# Nanobody mutations against an ArsR family transcriptional regulator

Target, an ArsR family transcriptional regulator: MVRHFKAELFRVLSHATRIRILDALREGPLTVRDLQQRLSVEQSSVSQHLAALRTKDLVEARREGTSVWYAVTDPATWQLLDIAREIYERQLTSNRAMLEALR

Starting nanobody, numbered sequentially like the target: QVQLVESGGGLVQAGGSLRLSCAASGFTSSIRYTYWYRQAPGKEREWVAAIYIPTGTARYADSVKGRFTISRDNAKNTVYLQMNSLKPEDTAVYYCNVWVRDGGLDNGLYWGQGTQVTVSA

This is the structural model for those sequences.
Amino acid sequence: MVRHFKAELFRVLSHATRIRILDALREGPLTVRDLQQRLSVEQSSVSQHLAALRTKDLVEARREGTSVWYAVTDPATWQLLDIAREIYERQLTSNRAMLEALR
Amino acid sequence: QVQLVESGGGLVQAGGSLRLSCAASGFTSSIRYTYWYRQAPGKEREWVAAIYIPTGTARYADSVKGRFTISRDNAKNTVYLQMNSLKPEDTAVYYCNVWVRDGGLDNGLYWGQGTQVTVSA
């Protein structure tokens, strides 16, 4: 059911570190080590967030040699994040206008 | 079996152009992404561009935005990288990397052998 899917999708996305992982992957596939370094987050935390994202098919993993690489399954995921940023930016513009009208 | 063959590399003067090809054959599953990476001597391999094959959606590293264009020909199972306004800093071996939709962790990612691009000052 589409409503259940939407609810589960947003539940998984409701974590700042998961958003940061998805944003880091815009530049192409990364390993857990790459993500750990870029985000300055513990490896166990990165692995847990990747597992959550993978459970909902938001990321995919592929092995090459001793490395496991992650990529975003569908780039529409980034379009969703971009829309959320646009909403936030419109709110900032409105809040700034209100604050400037106040003394 | 599964093969990825890069071609189109060569020597070119700064400001020039090259078009790289990544021809895929032998795949039983649909290709999801094709990536271009490059590796300069003494440096780590770095991502250059990506194309999501189902929609043709393209993404680029900041260092190549506006100069490189990735495109696809699904009938030929081939992805292209058009490289314009080339700089000496673009000198590297260029690799294509393919992610397929199918299956298991161990068989979903493939690399080509690479093609050399050299840009003289």
């Amino acid at each position: 059911m589409v409503r259940h899917f939407k609810a589960e999708l947003f539940r998984v996305l409701s974590h700042a570190t998961r958003i940061r992982i998805l944003d880091a992957l815009r530049e192409g596939p990364l390993t857990v080590r790459d993500l750990q370094q870029r985000l300055s987050v513990e490896q166990s935390s990165v692995s847990q967030h990747l597992a959550a994202l993978r459970t909902k098919d938001l990321v995919e993993a592929r092995r090459e040699g001793t490395s496991v690489w992650y990529a975003v399954t569908d780039p529409a995921t980034w379009q969703l994040l971009d829309i959320a940023r646009e909403i936030y930016e419109r709110q900032l513009t409105s809040n700034r206008a209100m604050l400037e009208a106040l003394r | 079996q599964v093969q990825l063959v890069e071609s189109g590399g060569g020597l070119v003067q700064a400001g020039g152009s090259l078009r790289l090809s990544c021809a895929a054959s032998g795949f039983t599953s649909s290709i999801r992404y094709t990536y271009w990476y490059r590796q300069a001597p003494g440096k780590e391999r770095e991502w250059v561009a990506a194309i999501y094959i189902p929609t043709g959606t393209a993404r680029y590293a900041d260092s190549v935005k506006g100069r490189f264009t990735i495109s696809r020909d699904n009938a030929k199972n081939t992805v292209y990288l058009q490289m314009n306004s080339l700089k000496p800093e673009d000198t590297a071996v260029y690799y294509c990397n393919v992610w397929v939709r199918d299956g298991g962790l161990d068989n979903g990612l493939y690399w080509g052998q690479g093609t050399q691009v050299t840009v003289s000052a």

Every structure and outcome here was computed, and no binding was measured.

Step 1. Thr57Gly/Trp99Tyr greatly underperformed the starting design in silico and yielded no reliable complex. Binder Thr57, in CDR2, had no persistent contact, whereas Trp99, in CDR3, lay against target Pro29, Glu60, Arg62 and the Trp69–Ala71 strand. Tyrosine's smaller ring probably covered this patch less well, although the glycine may also have loosened CDR2.

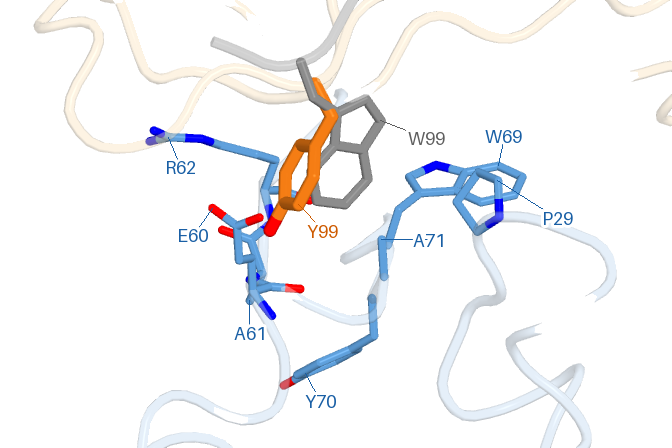
Trp99Tyr near target Pro29, Glu60, Arg62 and Trp69, with the old side chain gray, the new one orange and target residues blue. These views use one predicted model apiece and draw its polar contacts as dashes; the text follows the consensus of the predictions, so the two can differ.

Step 2. Tyr35Trp/Ala58Thr outperformed the starting design in silico and became the incumbent. In CDR1, Tyr35 had rested on target Pro29, and the larger indole reached Gly28 and Ala71 too. Binder Trp99 also gained a hydrogen bond to target Glu60 and contact with Ala61. Position 58, in CDR2, made no lasting contact either way, so the added packing was the likelier cause.

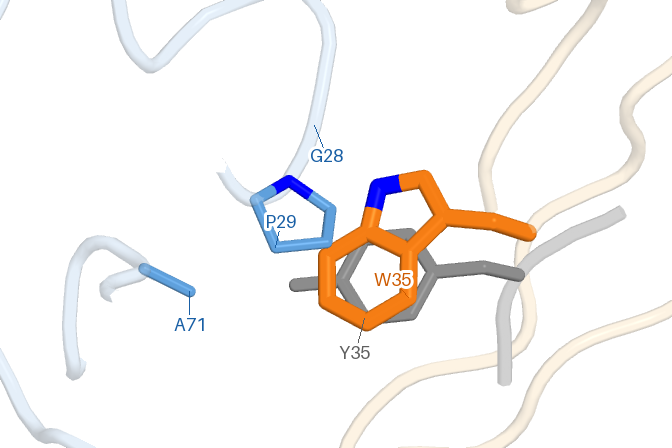
Tyr35Trp beside target Gly28, Pro29 and Ala71.

Step 3. With Trp99Tyr/Arg101Tyr, the nanobody underperformed the incumbent by a wide margin in silico, and its placement became uncertain. Binder Arg101, in CDR3, had only grazed target Arg62, while Trp99 supplied broad packing and the hydrogen bond to target Glu60. The resemblance to step 1 suggested a need for the indole, though neither step changed it alone.

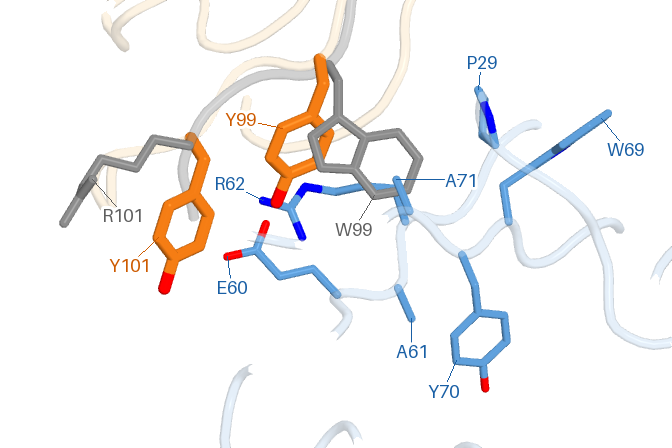
Trp99Tyr/Arg101Tyr superposed on the earlier pose, near target Glu60, Arg62 and Trp69.

Step 4. Tyr52Ile/Arg59Asp/Asp102Met heavily underperformed in silico, leaving no dependable binding mode. In CDR2, Tyr52 had covered target Asp74 and Pro75, and Arg59 had lain on target Trp78 while hydrogen-bonding to the Arg26 backbone. Aspartate lacks both arginine's reach and its donor groups. Asp102, in CDR3, had touched target Arg62, so any of these replacements could have mattered.

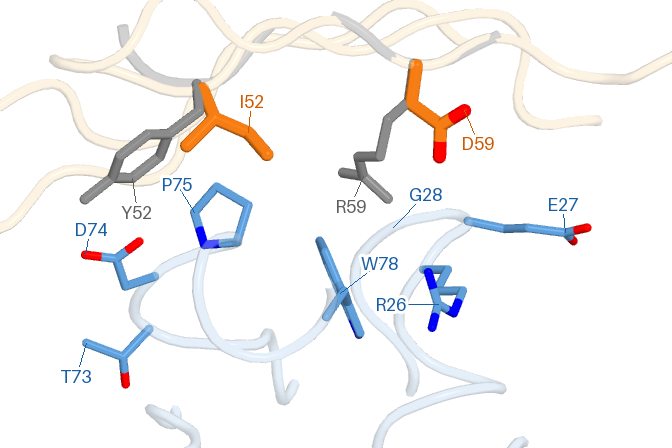
Tyr52Ile/Arg59Asp superposed on the earlier pose, near target Arg26, Asp74, Pro75 and Trp78.

Step 5. The Tyr33His/Tyr52Leu variant also underperformed severely in silico and could not be placed with confidence. Binder Tyr33, in CDR1, had hydrogen-bonded to the backbone of target Val72, which the shorter histidine might not reach. Leucine at 52, like isoleucine before it, removed the flat, polar ring that had rested on target Pro75.

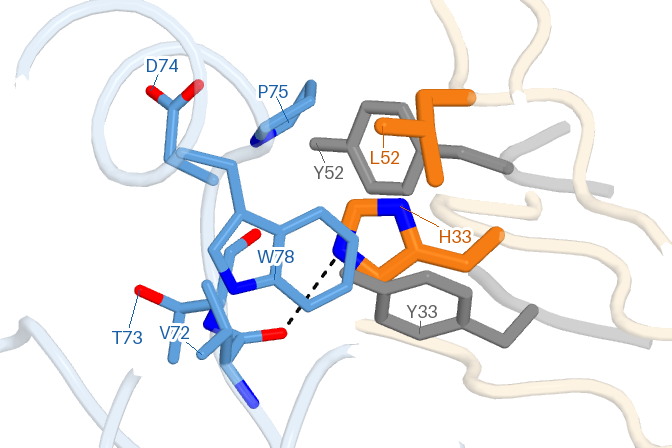
Tyr33His/Tyr52Leu near target Val72, Asp74 and Pro75.

Step 6. Arg32Tyr/Asn107Asp/Leu109Phe underperformed the incumbent in silico, with no trustworthy pose. Binder Arg32, in CDR1, had formed a salt bridge with target Glu60 that neutral tyrosine could not replace. In CDR3, Asn107 had only brushed target Arg63 and Gly65, while Leu109 had leaned on Glu64 and Trp69. The lost charge pair was a plausible cause, as was crowding by phenylalanine.

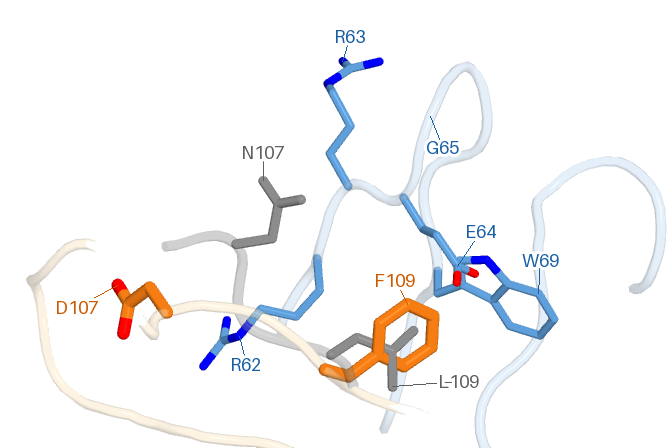
Asn107Asp/Leu109Phe near target Arg63, Glu64, Gly65 and Trp69.

Step 7. Trp35Asn/Leu109Ser outperformed the incumbent in silico and replaced it. Asn35 kept only a glancing contact with target Pro29, and Ser109 met target Arg62 instead of Glu64 and Trp69. Binder Trp99 lost its hydrogen bond to Glu60, but framework Trp47 gained packing on target Gly28 and Pro29, and Arg32 bonded to the target's Thr73 backbone. The smaller side chains may have let the nanobody settle differently, with Trp47 taking over from Trp35. Bulk at 35 was evidently dispensable in this combination.

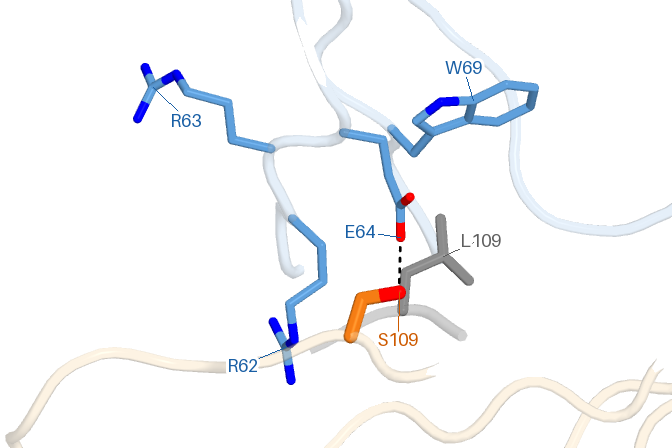
Leu109Ser beside target Arg62, Glu64 and Trp69.

Step 8. In silico, Arg32Ile/Gly108Asp fell far below the new incumbent, and no credible complex emerged. Isoleucine could reproduce neither Arg32's salt bridge to target Glu60 nor its hydrogen bond to Thr73. Binder Gly108, in CDR3, had bonded to target Arg62 through its backbone, and adding a side chain may have disfavored the necessary loop shape.

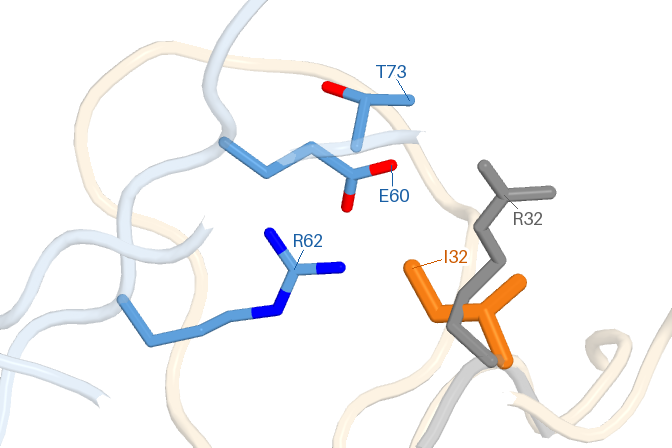
Arg32Ile near target Glu60, Arg62 and Thr73.

Step 9. Asn97Phe/Ser109Val performed on a par with the incumbent in silico and was not retained. At the base of CDR3, Phe97 reached target Pro29 and Trp69, where asparagine had made no regular contact. Val109 touched target Glu64 as well as Arg62, and binder Tyr37 bonded to the Pro29 backbone. However, binder Arg32 lost its bond to target Thr73 and approached the like-charged Arg62, while Trp47 and Tyr52 shed some packing. Gains and losses apparently canceled.

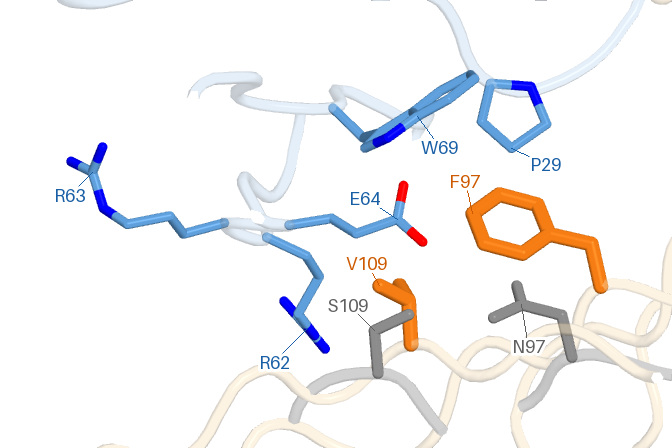
Asn97Phe/Ser109Val near target Pro29, Arg62, Glu64 and Trp69.

Step 10. Arg32Met/Asn97Tyr/Asn107Ser underperformed sharply in silico, its position on the target unresolved. Methionine offered much of arginine's length without the charged group that had engaged target Glu60 and Thr73. Binder Asn107 had also packed against target Arg62. Since a ring at 97 had been tolerated in step 9, suspicion fell mainly on position 32.

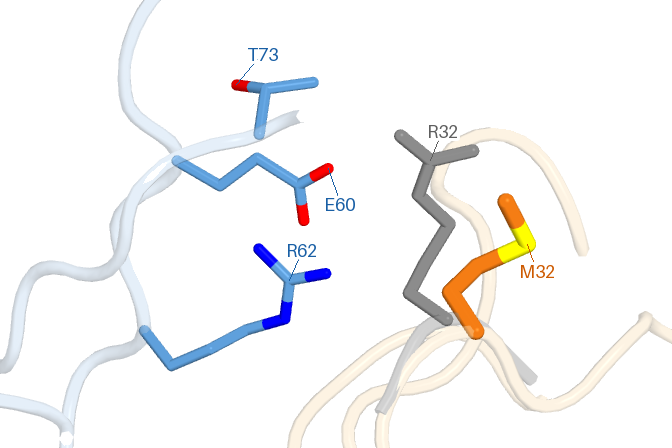
Arg32Met superposed on the earlier pose, near target Glu60, Arg62 and Thr73.

Step 11. For Arg32Lys/Tyr52Trp/Ser109Gly, the result was a large underperformance in silico and no convincing pose. Lysine kept the charge but lacked the forked guanidinium that may let arginine span target Glu60 and Thr73. Tryptophan may have been too bulky where Tyr52 bonded to the Thr73 backbone and packed on Asp74 and Pro75. Glycine removed the side chain that met target Arg62.

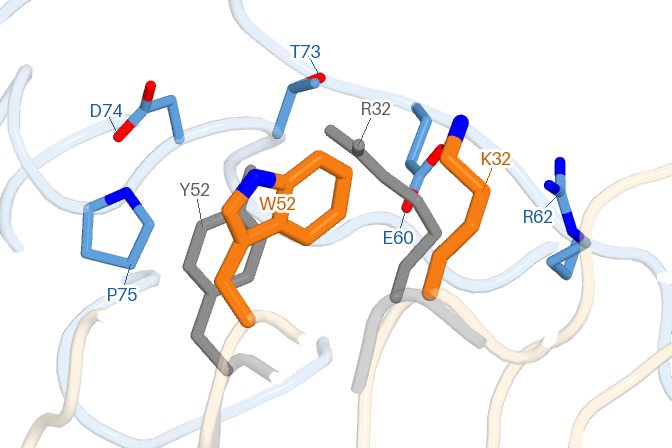
Arg32Lys/Tyr52Trp near target Glu60, Thr73, Asp74 and Pro75.

Step 12. Gly108Trp/Ser109Glu greatly underperformed in silico, with no well-defined complex. Both original residues had contacted target Arg62, the glycine through its backbone. A large indole could have distorted this stretch of CDR3, and glutamate, though complementary to Arg62, could have been repelled by the target's nearby Glu64.

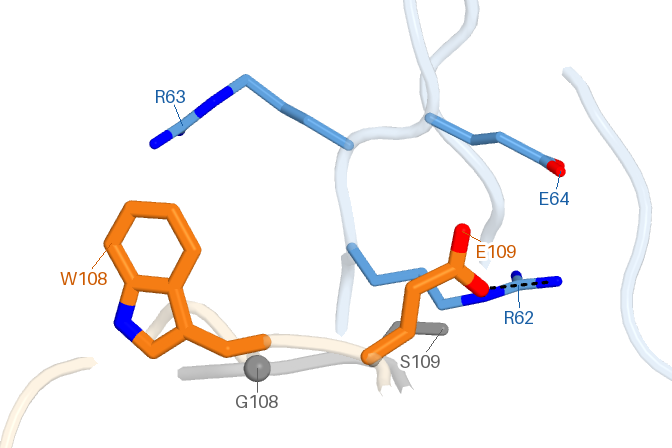
Gly108Trp/Ser109Glu near target Arg62, Arg63 and Glu64.

Step 13. The pair Tyr33Phe/Arg101Tyr trailed the incumbent badly in silico and found no secure placement. Phenylalanine kept a ring for target Pro75 but lacked the hydroxyl for the Val72 backbone. Binder Arg101, peripheral in step 3, formed salt bridges with target Asp57 and Glu60 in this incumbent. Each mutation thus removed a polar anchor, and their effects could not be separated.

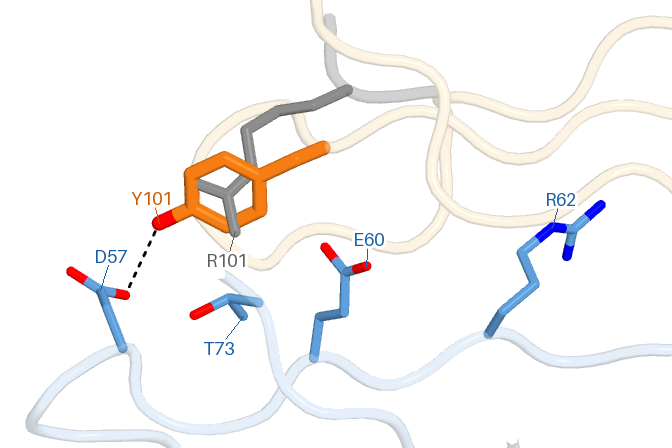
Arg101Tyr near target Asp57, Glu60 and Arg62.

Step 14. Thr34Val/Tyr52His/Leu105Arg outperformed the incumbent in silico and was carried forward. His52 preserved tyrosine's hydrogen bond to the target's Thr73 backbone and its packing on Pro75, giving up Asp74, so a compact polar ring seemed sufficient. Positions 34 (CDR1) and 105 (CDR3) had no sustained target contact before or after. Binder Asp106, however, gained a salt bridge to target Arg54 and a bond to the Ala61 backbone, and Arg32 packed against Glu60, while Tyr33 left Pro75. The benefit may have come indirectly, through a repositioned CDR3.

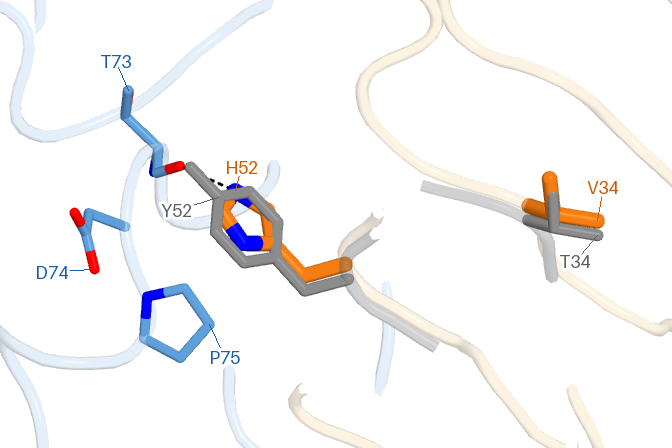
Thr34Val/Tyr52His with target Thr73, Asp74 and Pro75.

Step 15. Val100Pro/Asp106His underperformed the new incumbent in silico by a large margin. Binder Pro100 kept valine's backbone hydrogen bond to target Arg62. Asp106 had paired with target Arg54 and Arg62 and bonded to Ala61, whereas histidine merely skimmed Arg63. Binder Arg101 also lost its bridges to target Asp57 and Glu60, and a new backbone bond from Asn107 to target Arg63 did not compensate. The collapse of this charge network probably explained the decline.

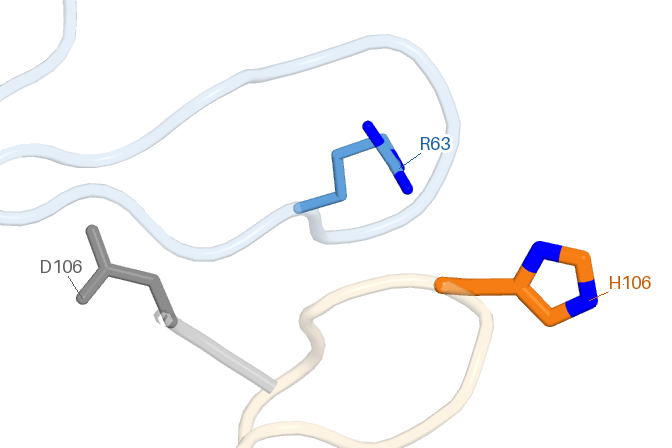
Asp106His near target Arg63, with the earlier binder superposed on the new pose.

Step 16. Arg32Asn/Arg101Thr/Asp106Leu underperformed steeply in silico, and no reliable pose remained. The binder arginines had engaged target Glu60, with Arg101 also reaching Asp57, while Asp106 had paired with target Arg54 and Arg62. Neutral replacements could form none of these salt bridges, which likely left the charged patch without partners.

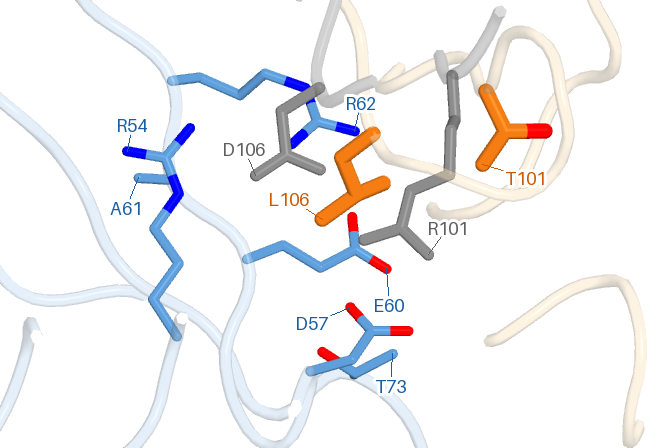
Arg101Thr/Asp106Leu superposed on the earlier pose, near target Arg54, Asp57, Glu60 and Arg62.

Step 17. In silico, Arg32Leu/His52Tyr/Asp106Ser fared far worse than the incumbent and left the complex undefined. Tyrosine at 52 had served earlier incumbents, making it the least likely culprit. Leucine could not pair with target Glu60, and serine, although polar, lacked the charge that Asp106 had offered target Arg54 and Arg62.

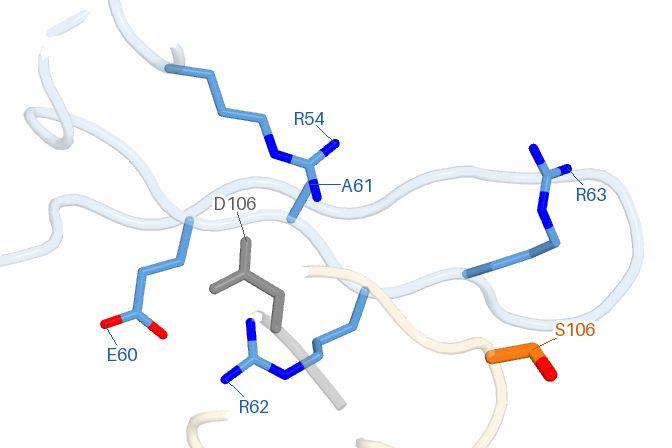
Asp106Ser superposed on the earlier pose, near target Arg54, Ala61 and Arg62.

Step 18. Arg59Asp/Trp99Asp markedly underperformed in silico, again without a believable pose. Binder Arg59 had packed on target Arg26 and Trp78 and bonded to the Arg26 backbone, despite the neighboring positive charge. Aspartate matched that charge better but was probably too short to keep the contacts. At 99, it replaced the broad indole with a small anion beside target Glu60.

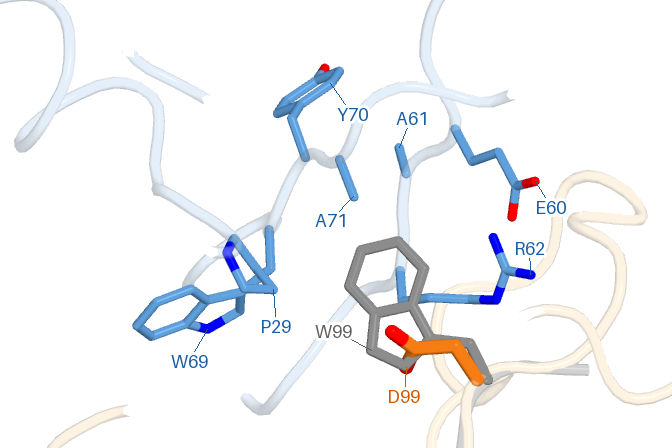
Trp99Asp superposed on the earlier pose, near target Pro29, Glu60, Arg62 and Trp69.

The best design came from step 14. It carried Thr34Val/Tyr35Asn/Tyr52His/Ala58Thr/Leu105Arg/Leu109Ser, had a confidently predicted interface and far outperformed the starting nanobody in silico.

Final sequence: QVQLVESGGGLVQAGGSLRLSCAASGFTSSIRYVNWYRQAPGKEREWVAAIHIPTGTTRYADSVKGRFTISRDNAKNTVYLQMNSLKPEDTAVYYCNVWVRDGGRDNGSYWGQGTQVTVSA

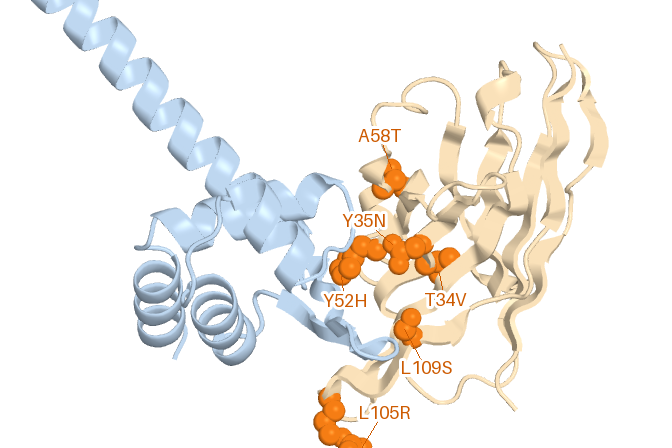
The final complex, with the target pale blue, the binder pale orange and side chains that differ from the start as orange spheres.

The predictions favored an aromatic center bordered by complementary charges, although no mutation was tried alone. Binder Trp99 covered the target patch around Pro29, Arg62 and Trp69–Ala71, with Trp47 alongside on Glu27–Pro29. Arginines at binder 32 and 101 served the target's acidic Glu60, the latter also Asp57, and aspartate at 106 served target Arg54 and Arg62.

Hydrogen bonds to the target backbone were also favored: binder Tyr33 to Val72, Arg32 and a modest polar ring at 52 to Thr73, and the long Arg59 to Arg26. Along CDR3, the preferred residues were glycine at 108 and a small neutral side chain at 109, such as serine, which bonded to target Glu64 in the final model.

The predictions argued against shrinking Trp99, replacing the salt-bridging residues, and placing aspartate at 59, aliphatic residues or tryptophan at 52, or a side chain at 108. Position 35 was more permissive, and extra hydrophobic contact did not by itself ensure stronger predicted binding.